User: A phenylalanine sits on a strand of my target, a YceI family protein from Chitinophagales, with small hydrophobic residues and a lysine nearby. What does this site want from a minibinder?

Target sequence: MKMIIVFLCLIGSYFRASSQDVLVSTNGSISFFSETPIENIDATSSQVIGALNVKTKSIFFKVPMKTFEFKKALMQEHFNENYIESDKYPYSTFNGSINEDIDLTKEGTYQVTATGKLNIHGVEKERTIPGTIVVSAGQIEINCAFDTKVVDHQIKIPTVVVQHIAEVVNVKVHSVMTPIKSER

Starting binder: MLTREELKKLAKILSDPNDPDDLKVIFRLYLPDATAKEAEEFVEKYKDDFDPSDPEEFIDAFVDAMEKYAQ

In silico complex, binder last:
Amino acid sequence: MKMIIVFLCLIGSYFRASSQDVLVSTNGSISFFSETPIENIDATSSQVIGALNVKTKSIFFKVPMKTFEFKKALMQEHFNENYIESDKYPYSTFNGSINEDIDLTKEGTYQVTATGKLNIHGVEKERTIPGTIVVSAGQIEINCAFDTKVVDHQIKIPTVVVQHIAEVVNVKVHSVMTPIKSER
Amino acid sequence: MLTREELKKLAKILSDPNDPDDLKVIFRLYLPDATAKEAEEFVEKYKDDFDPSDPEEFIDAFVDAMEKYAQ
């Protein structure tokens, strides 16, 4: 049966195993929410950039601050101009690593923590942030939620308006990390 | 180890030429055995070779420097 030998050679020729250790995302989502006595504050960006090294478990997130969308345009303007100063500090970042001794090449759901530097408003704080990682079909899905205090990052809230701007913000991140695609 | 084309793509995704912290992150993703201090020293050594106003030339120069360092 000559055709069986040719078939095995062709399978071997067309198999392209990616051995990439680095996965990326360019369309992750981040939202923050805070409940105040007057009105809730809620903003979302869908332009979170991320990278994960599956061997070292190094993890990086970056969000362009001007990509946060608010329901009220005036609040968005104040956020960018008065609170975060996005012209001066255009990004918030997290740079750290997953603490647990897990194998990110194996499918599964993992409850993890990541320790690293959280930079908001140009102020860097070390944080350990819990999250869930789902490894499936050559992708890694990441979900995390954490609280941060605006004062920890030297974000100034005038006393007159403090009741409109929450001191503690709940942050949620979702990202799907995939192999780096060839340019086309 | 990332191919040159993958490394250029990674740099295009992560880098802002006006933010040297991105360069340190990319460096350590490419060379995971490197320390944070080695990444800082690399960026300081080559930062004047990177033209932030020309994105393609910036990416090429950064990738060339990383490949040279890895040798």

Expert: The binder meets that ring, the target's Phe60, with Leu14 from its first helix and Val25 from its second. All structures and binding outcomes here come from computation, not experiment. Each trial is compared with the parent sequence, the best design up to that point.

User: The first trial is Leu2Met. The binder's Leu2, in a loop, rests against the target's Val22 and Ile180.

Expert: This is predicted to bind more tightly, and Met2 joins the parent sequence. Methionine only grazes those residues, and the binder's Leu10 loses touch with Val22, so the contacts don't explain the gain.

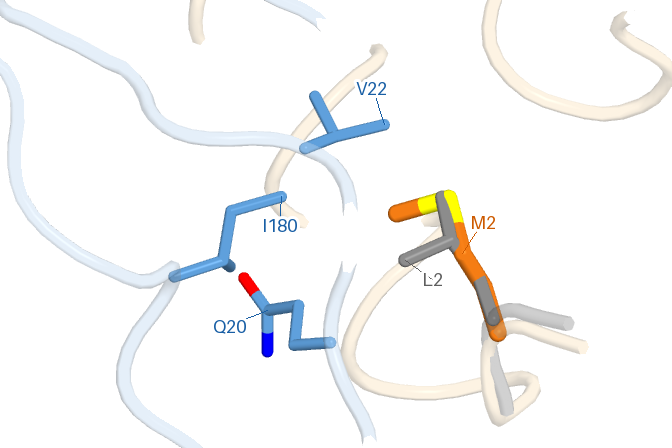
Leu2Met near the target's Gln20, Val22 and Ile180, with the old side chain gray, the new one orange and target residues blue. Dashes in these pictures mark polar contacts in a single prediction; the description keeps to bonds found in a majority of the models.

User: What about Asp22Lys? The binder's Asp22, on the second helix, forms a salt bridge with the target's Lys62.

Expert: The variant is predicted to bind much more weakly and has no reliable placement. Setting one positive charge beside another probably turns attraction into repulsion.

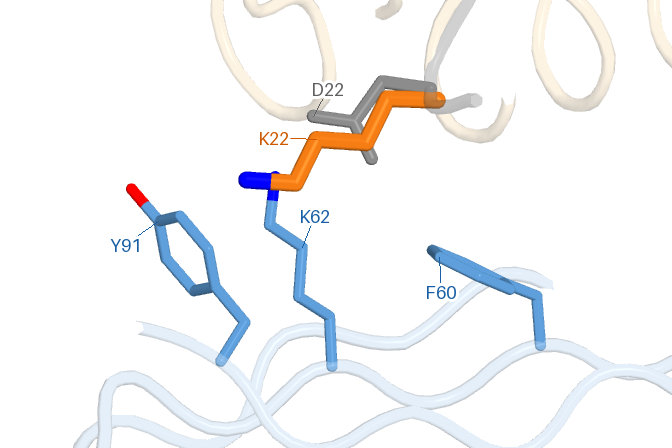
Asp22Lys laid onto the earlier pose, with the target's Phe60, Lys62 and Tyr91.

User: On the first helix, Ile13 lies against the target's Val24 and Thr26. How does Ile13Gln fare?

Expert: Much weaker binding is predicted, with no dependable docking position. A flexible, polar amide likely fits this patch less well than isoleucine's branched hydrocarbon.

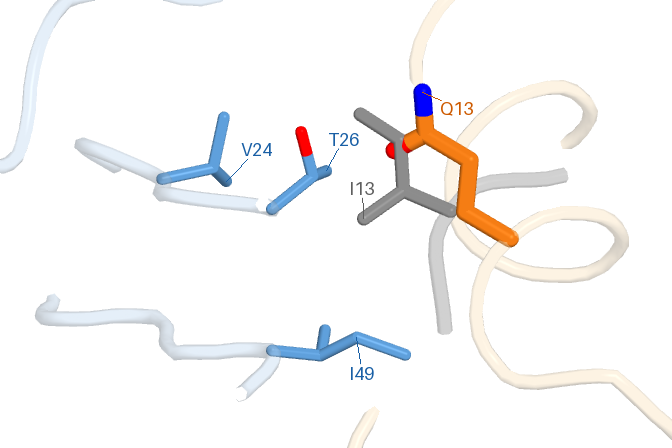
Ile13Gln beside the target's Val24, Thr26 and Ile49.

User: And Leu14Val? Leu14 touches the target's Ala51 and Phe60, and its backbone hydrogen-bonds to Lys62.

Expert: It is predicted to bind far more weakly, and its position is uncertain. Valine is also hydrophobic, but may be too short to fill the space beside the ring.

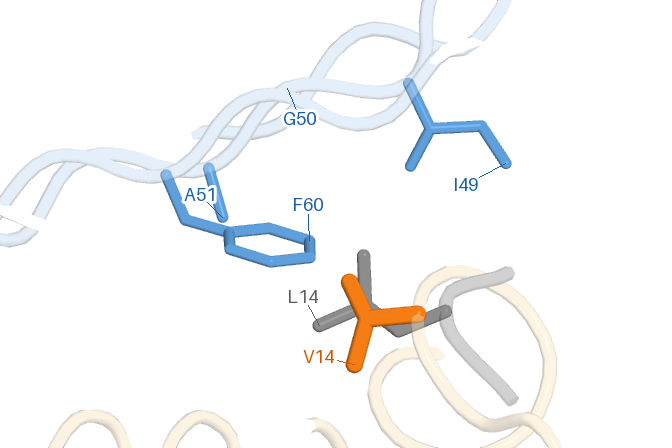
Leu14Val among the target's Ile49, Gly50, Ala51 and Phe60.

User: Val25Leu enlarges the binder's other contact with the target's Phe60.

Expert: The prediction is for much weaker binding. Leucine still touches the ring, but the binder's Glu6 loses its hydrogen bond to the target's Gln20. The extra bulk may nudge the binder out of place.

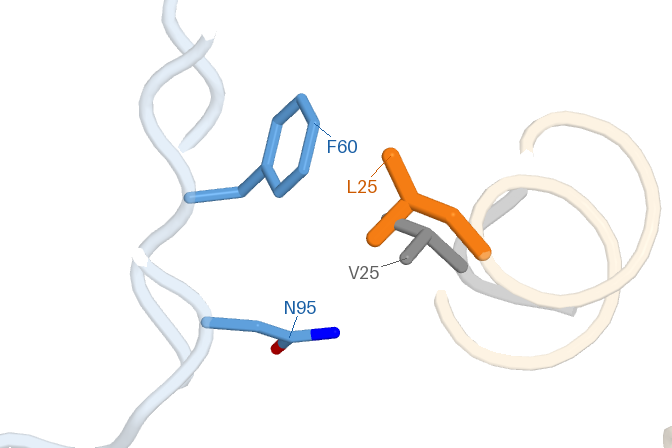
Val25Leu with the target's Phe60 and Asn95.

User: Next is Met2Tyr/Lys9Tyr. Met2 brushes the target's Val22 and Ile180. Lys9, on the first helix, touches Ile180, hydrogen-bonds to the Lys181 backbone and forms a salt bridge with Glu183.

Expert: The pair is predicted to bind far more weakly, without a trustworthy pose. The rings may be too bulky here, though neither change can be singled out.

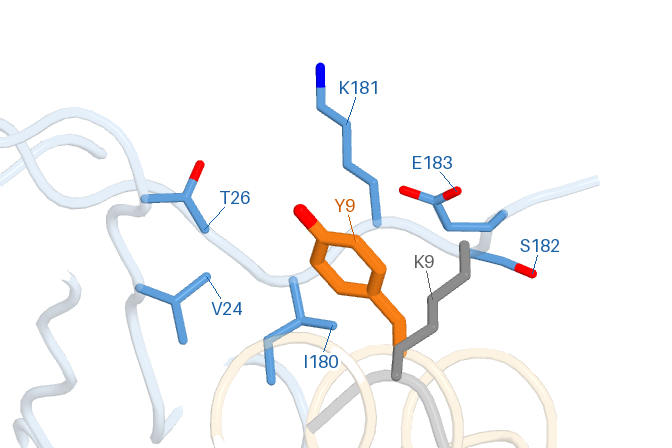
Lys9Tyr near the target's Val24, Thr26 and Ile180 through Glu183.

User: What of Leu10Ile/Asp22Glu? The first helix's Leu10 contacts the target's Ile180, and Asp22 pairs with Lys62.

Expert: Predicted binding is much weaker. Ile10 touches both Val22 and Ile180, Glu22 keeps the salt bridge, and Met2 gains contacts with the target's Ala17 and Ser18. However, the binder's Glu6 loses Gln20 and its Ile13 loses Val24. Either change might shift the first helix, despite preserving the chemistry.

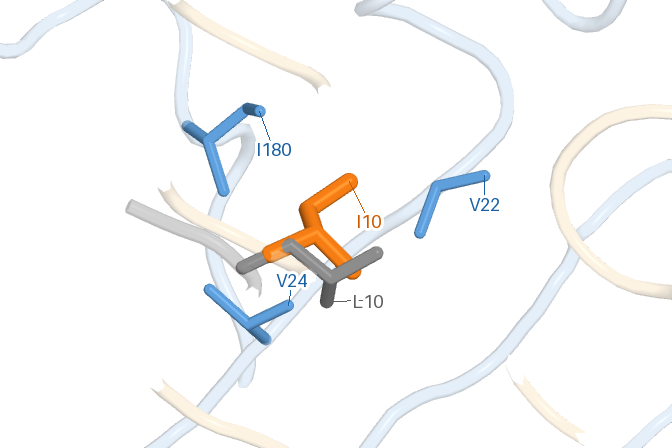
Leu10Ile beside the target's Val22, Val24 and Ile180.

User: Asp16Val alters a binder loop residue that touches and hydrogen-bonds to the target's Tyr91.

Expert: This one is predicted to bind much more weakly. Valine keeps the contact but cannot make the hydrogen bond, and the binder's Asp21 ends up near the target's like-charged Glu124. Both could contribute.

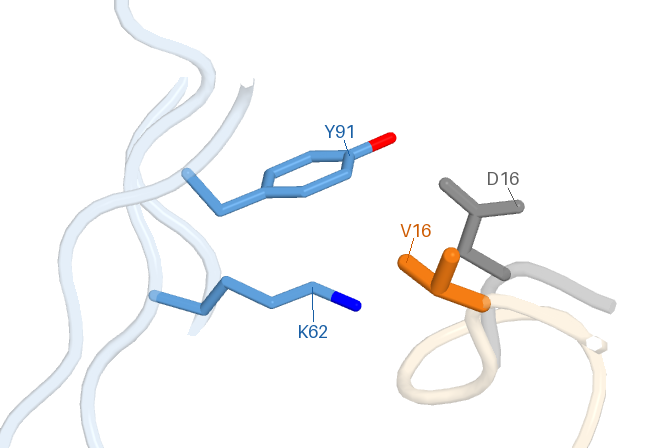
Asp16Val with the target's Lys62 and Tyr91.

User: How about Ile13Val, trimming a carbon from the side chain against the target's Val24 and Thr26?

Expert: The trimmed binder is predicted to bind far more weakly. Valine retains Thr26 but no longer reaches Val24, suggesting that reach matters as well as hydrophobicity.

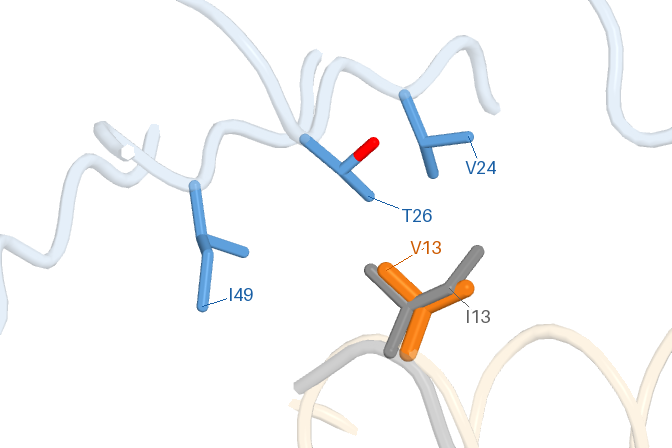
Ile13Val near the target's Val24, Thr26 and Ile49.

User: Ile13Leu/Asp22Met changes both that Val24 and Thr26 contact and the salt bridge to the target's Lys62.

Expert: Together they are predicted to bind more weakly. Leu13 touches only Thr26, Met22 trades the salt bridge for contact with Phe60, and the binder's Leu14 loses Ala51. The drop is smaller than with valine at 13 or lysine at 22, perhaps because the new ring contact partly compensates.

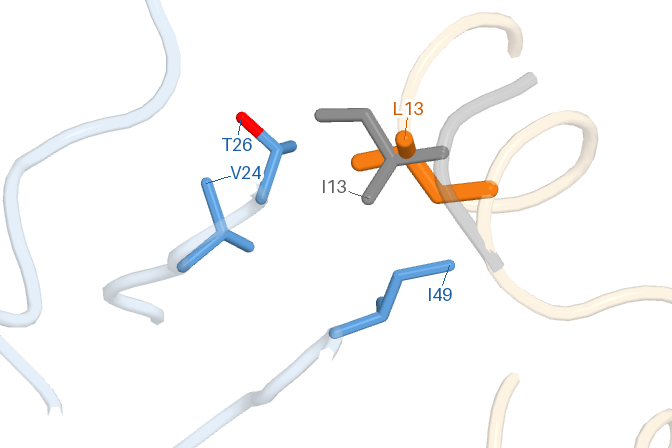
Ile13Leu near the target's Val24, Thr26 and Ile49.

User: Now Glu6Ser/Val25Thr. Glu6, on the first helix, hydrogen-bonds to the target's Gln20 and touches Ile180, while Val25 meets Phe60.

Expert: Binding is predicted to be much weaker, and no convincing arrangement emerges. Serine may fall short of Gln20, and threonine would bring a hydroxyl to a nonpolar contact. Their effects can't be separated.

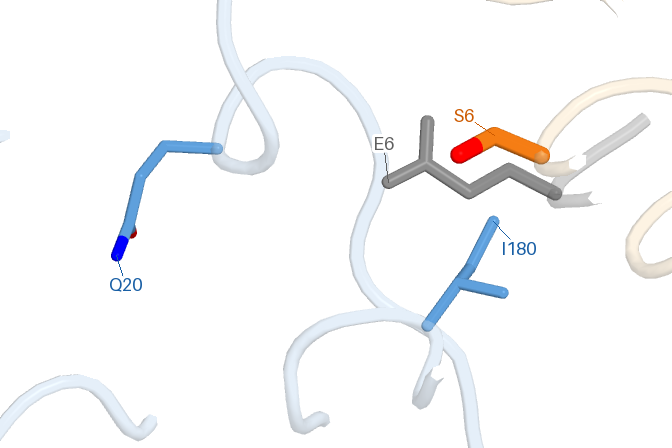
Glu6Ser with the target's Gln20 and Ile180.

User: What happens with Lys9Glu/Leu29Phe? Lys9 engages the target's Ile180, Lys181 and Glu183, and Leu29, on the second helix, touches only Val22.

Expert: This variant is predicted to bind more tightly, so both changes enter the parent sequence. Glu9 keeps only the Ile180 contact, while Phe29 spreads across the target's Val22, Ala51, Leu52, Asn53, Ser58 and Phe60. The broad ring plausibly covers strand surface that leucine left open, although neither change is tested alone.

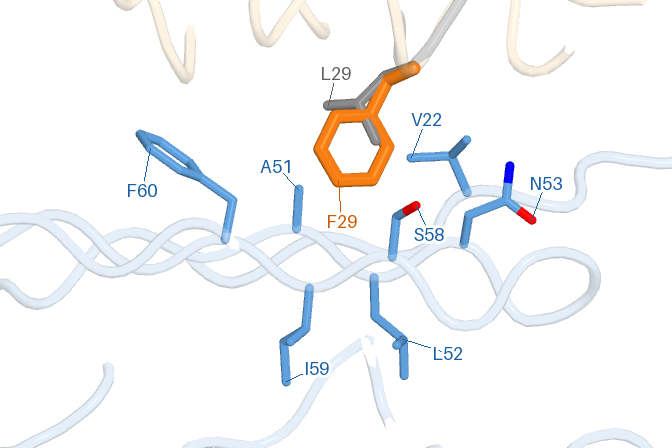
Leu29Phe among the target's Val22, Ala51, Leu52, Asn53, Ser58, Ile59 and Phe60.

User: Consider Glu6Pro/Ile13Ala. Glu6 now hydrogen-bonds to the target's Gln20 and touches Ser182, and Ile13 still meets Val24 and Thr26.

Expert: Far weaker binding is predicted, with the placement unresolved. Proline cannot make that side-chain hydrogen bond and may strain the helix, while alanine probably leaves a gap. Either could be responsible.

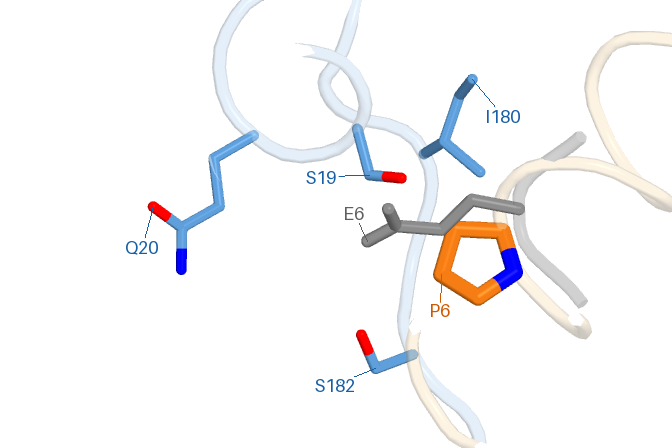
Glu6Pro near the target's Ser19, Gln20, Ile180 and Ser182.

User: And Met1Lys/Leu14Asn? Met1 has no lasting target contact, while Leu14 meets the target's Ala51, Phe60 and Lys62.

Expert: They are predicted to bind much more weakly, again without a reliable pose. A polar asparagine on that hydrophobic patch is the likelier cause, though the pairing leaves this unproven.

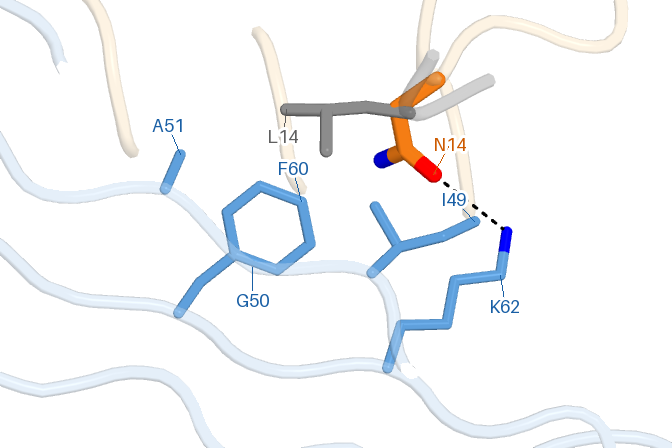
Leu14Asn among the target's Ile49, Gly50, Ala51, Phe60 and Lys62.

User: Asn18Ile/Ile26Val changes a binder loop residue and a second-helix residue, neither in steady contact with the target.

Expert: The result is predicted to bind more tightly and becomes the parent sequence. Neither new residue settles against the target, and the binder's Asp16 stops resting against Tyr91. The contacts don't account for the gain, which might come from the binder's own shape.

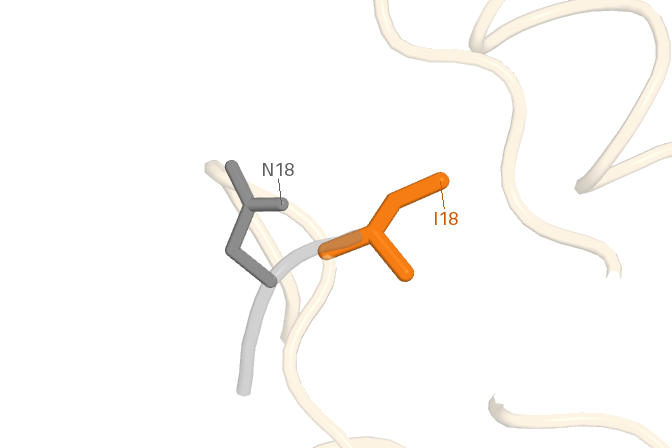
Asn18Ile, with the old binder laid onto the new pose and no target residue close enough to draw.

User: Lys12Arg/Asp51Asn also changes binder residues without steady target contacts, in the first helix and a loop.

Expert: Predicted binding is about the same, and the parent sequence stays. Both new residues remain off the interface, which may be why they are tolerated.

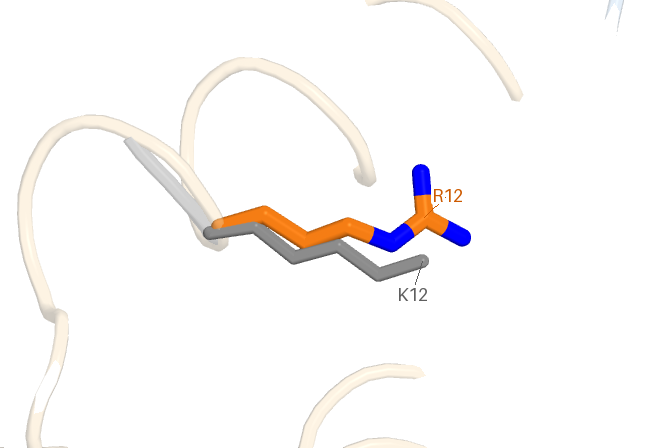
Lys12Arg, with no target residue close enough to draw.

User: What about Ala34Ser/Thr35Ser, in a binder loop with no lasting target contact at either position?

Expert: It is predicted to bind far more weakly. Neither serine engages the target, but the binder's Asp22 no longer rests against Lys62 and its Pro32 loses Thr56, even as Met2 and Tyr30 gain contact with the target's Val22. The loop may help position the second helix.

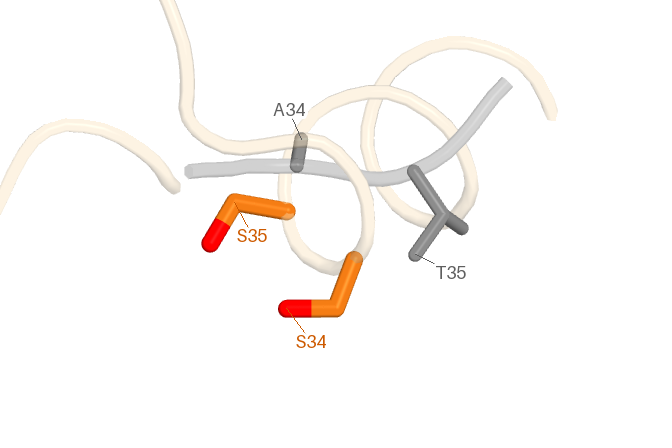
Ala34Ser/Thr35Ser, with the old binder laid onto the new pose and no target residue close enough to draw.

User: Which design comes out best overall?

Expert: The one carrying Leu2Met/Lys9Glu/Asn18Ile/Ile26Val/Leu29Phe. It is predicted to bind much more tightly than the start, with a confidently modelled interface.

Final binder: MMTREELKELAKILSDPIDPDDLKVVFRFYLPDATAKEAEEFVEKYKDDFDPSDPEEFIDAFVDAMEKYAQ

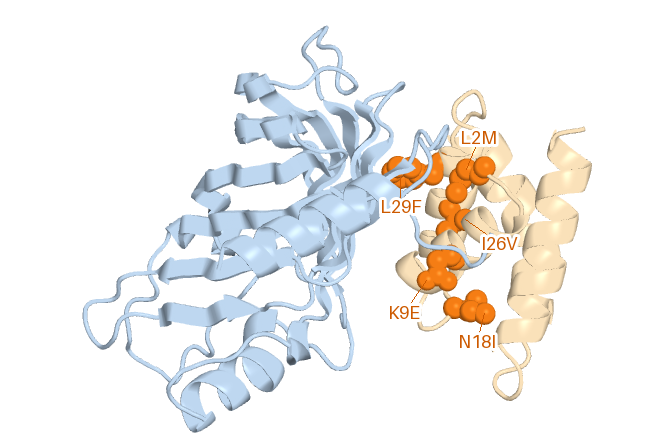
The final complex, with the target pale blue, the binder pale orange and side chains that differ from the start as orange spheres.

User: So what does this target want?

Expert: The predictions favor closely fitted hydrophobic side chains across its strands. That means the binder's Ile13 on Val24 and Thr26, Leu14 on Ala51 and Phe60, a compact Val25 on Phe60, and Leu10 on Val22 and Ile180. A broad ring at binder position 29, spanning Val22 to Phe60, is favored in company with Glu9, which touches Ile180.

Around that core, they favor the binder's Asp22 paired with Lys62 and Glu6 hydrogen-bonded to Gln20, with Pro17 resting on Tyr91 and Pro32 on Thr56. Aspartate is preferred to valine at 16, though it makes no steady contact in the final model.

The predictions argue against shorter or polar side chains at binder positions 13 and 14, leucine at 25, and a positive charge facing Lys62. They also discourage swapping both Ala34 and Thr35 for serine, even though that loop does not steadily touch the target at either position.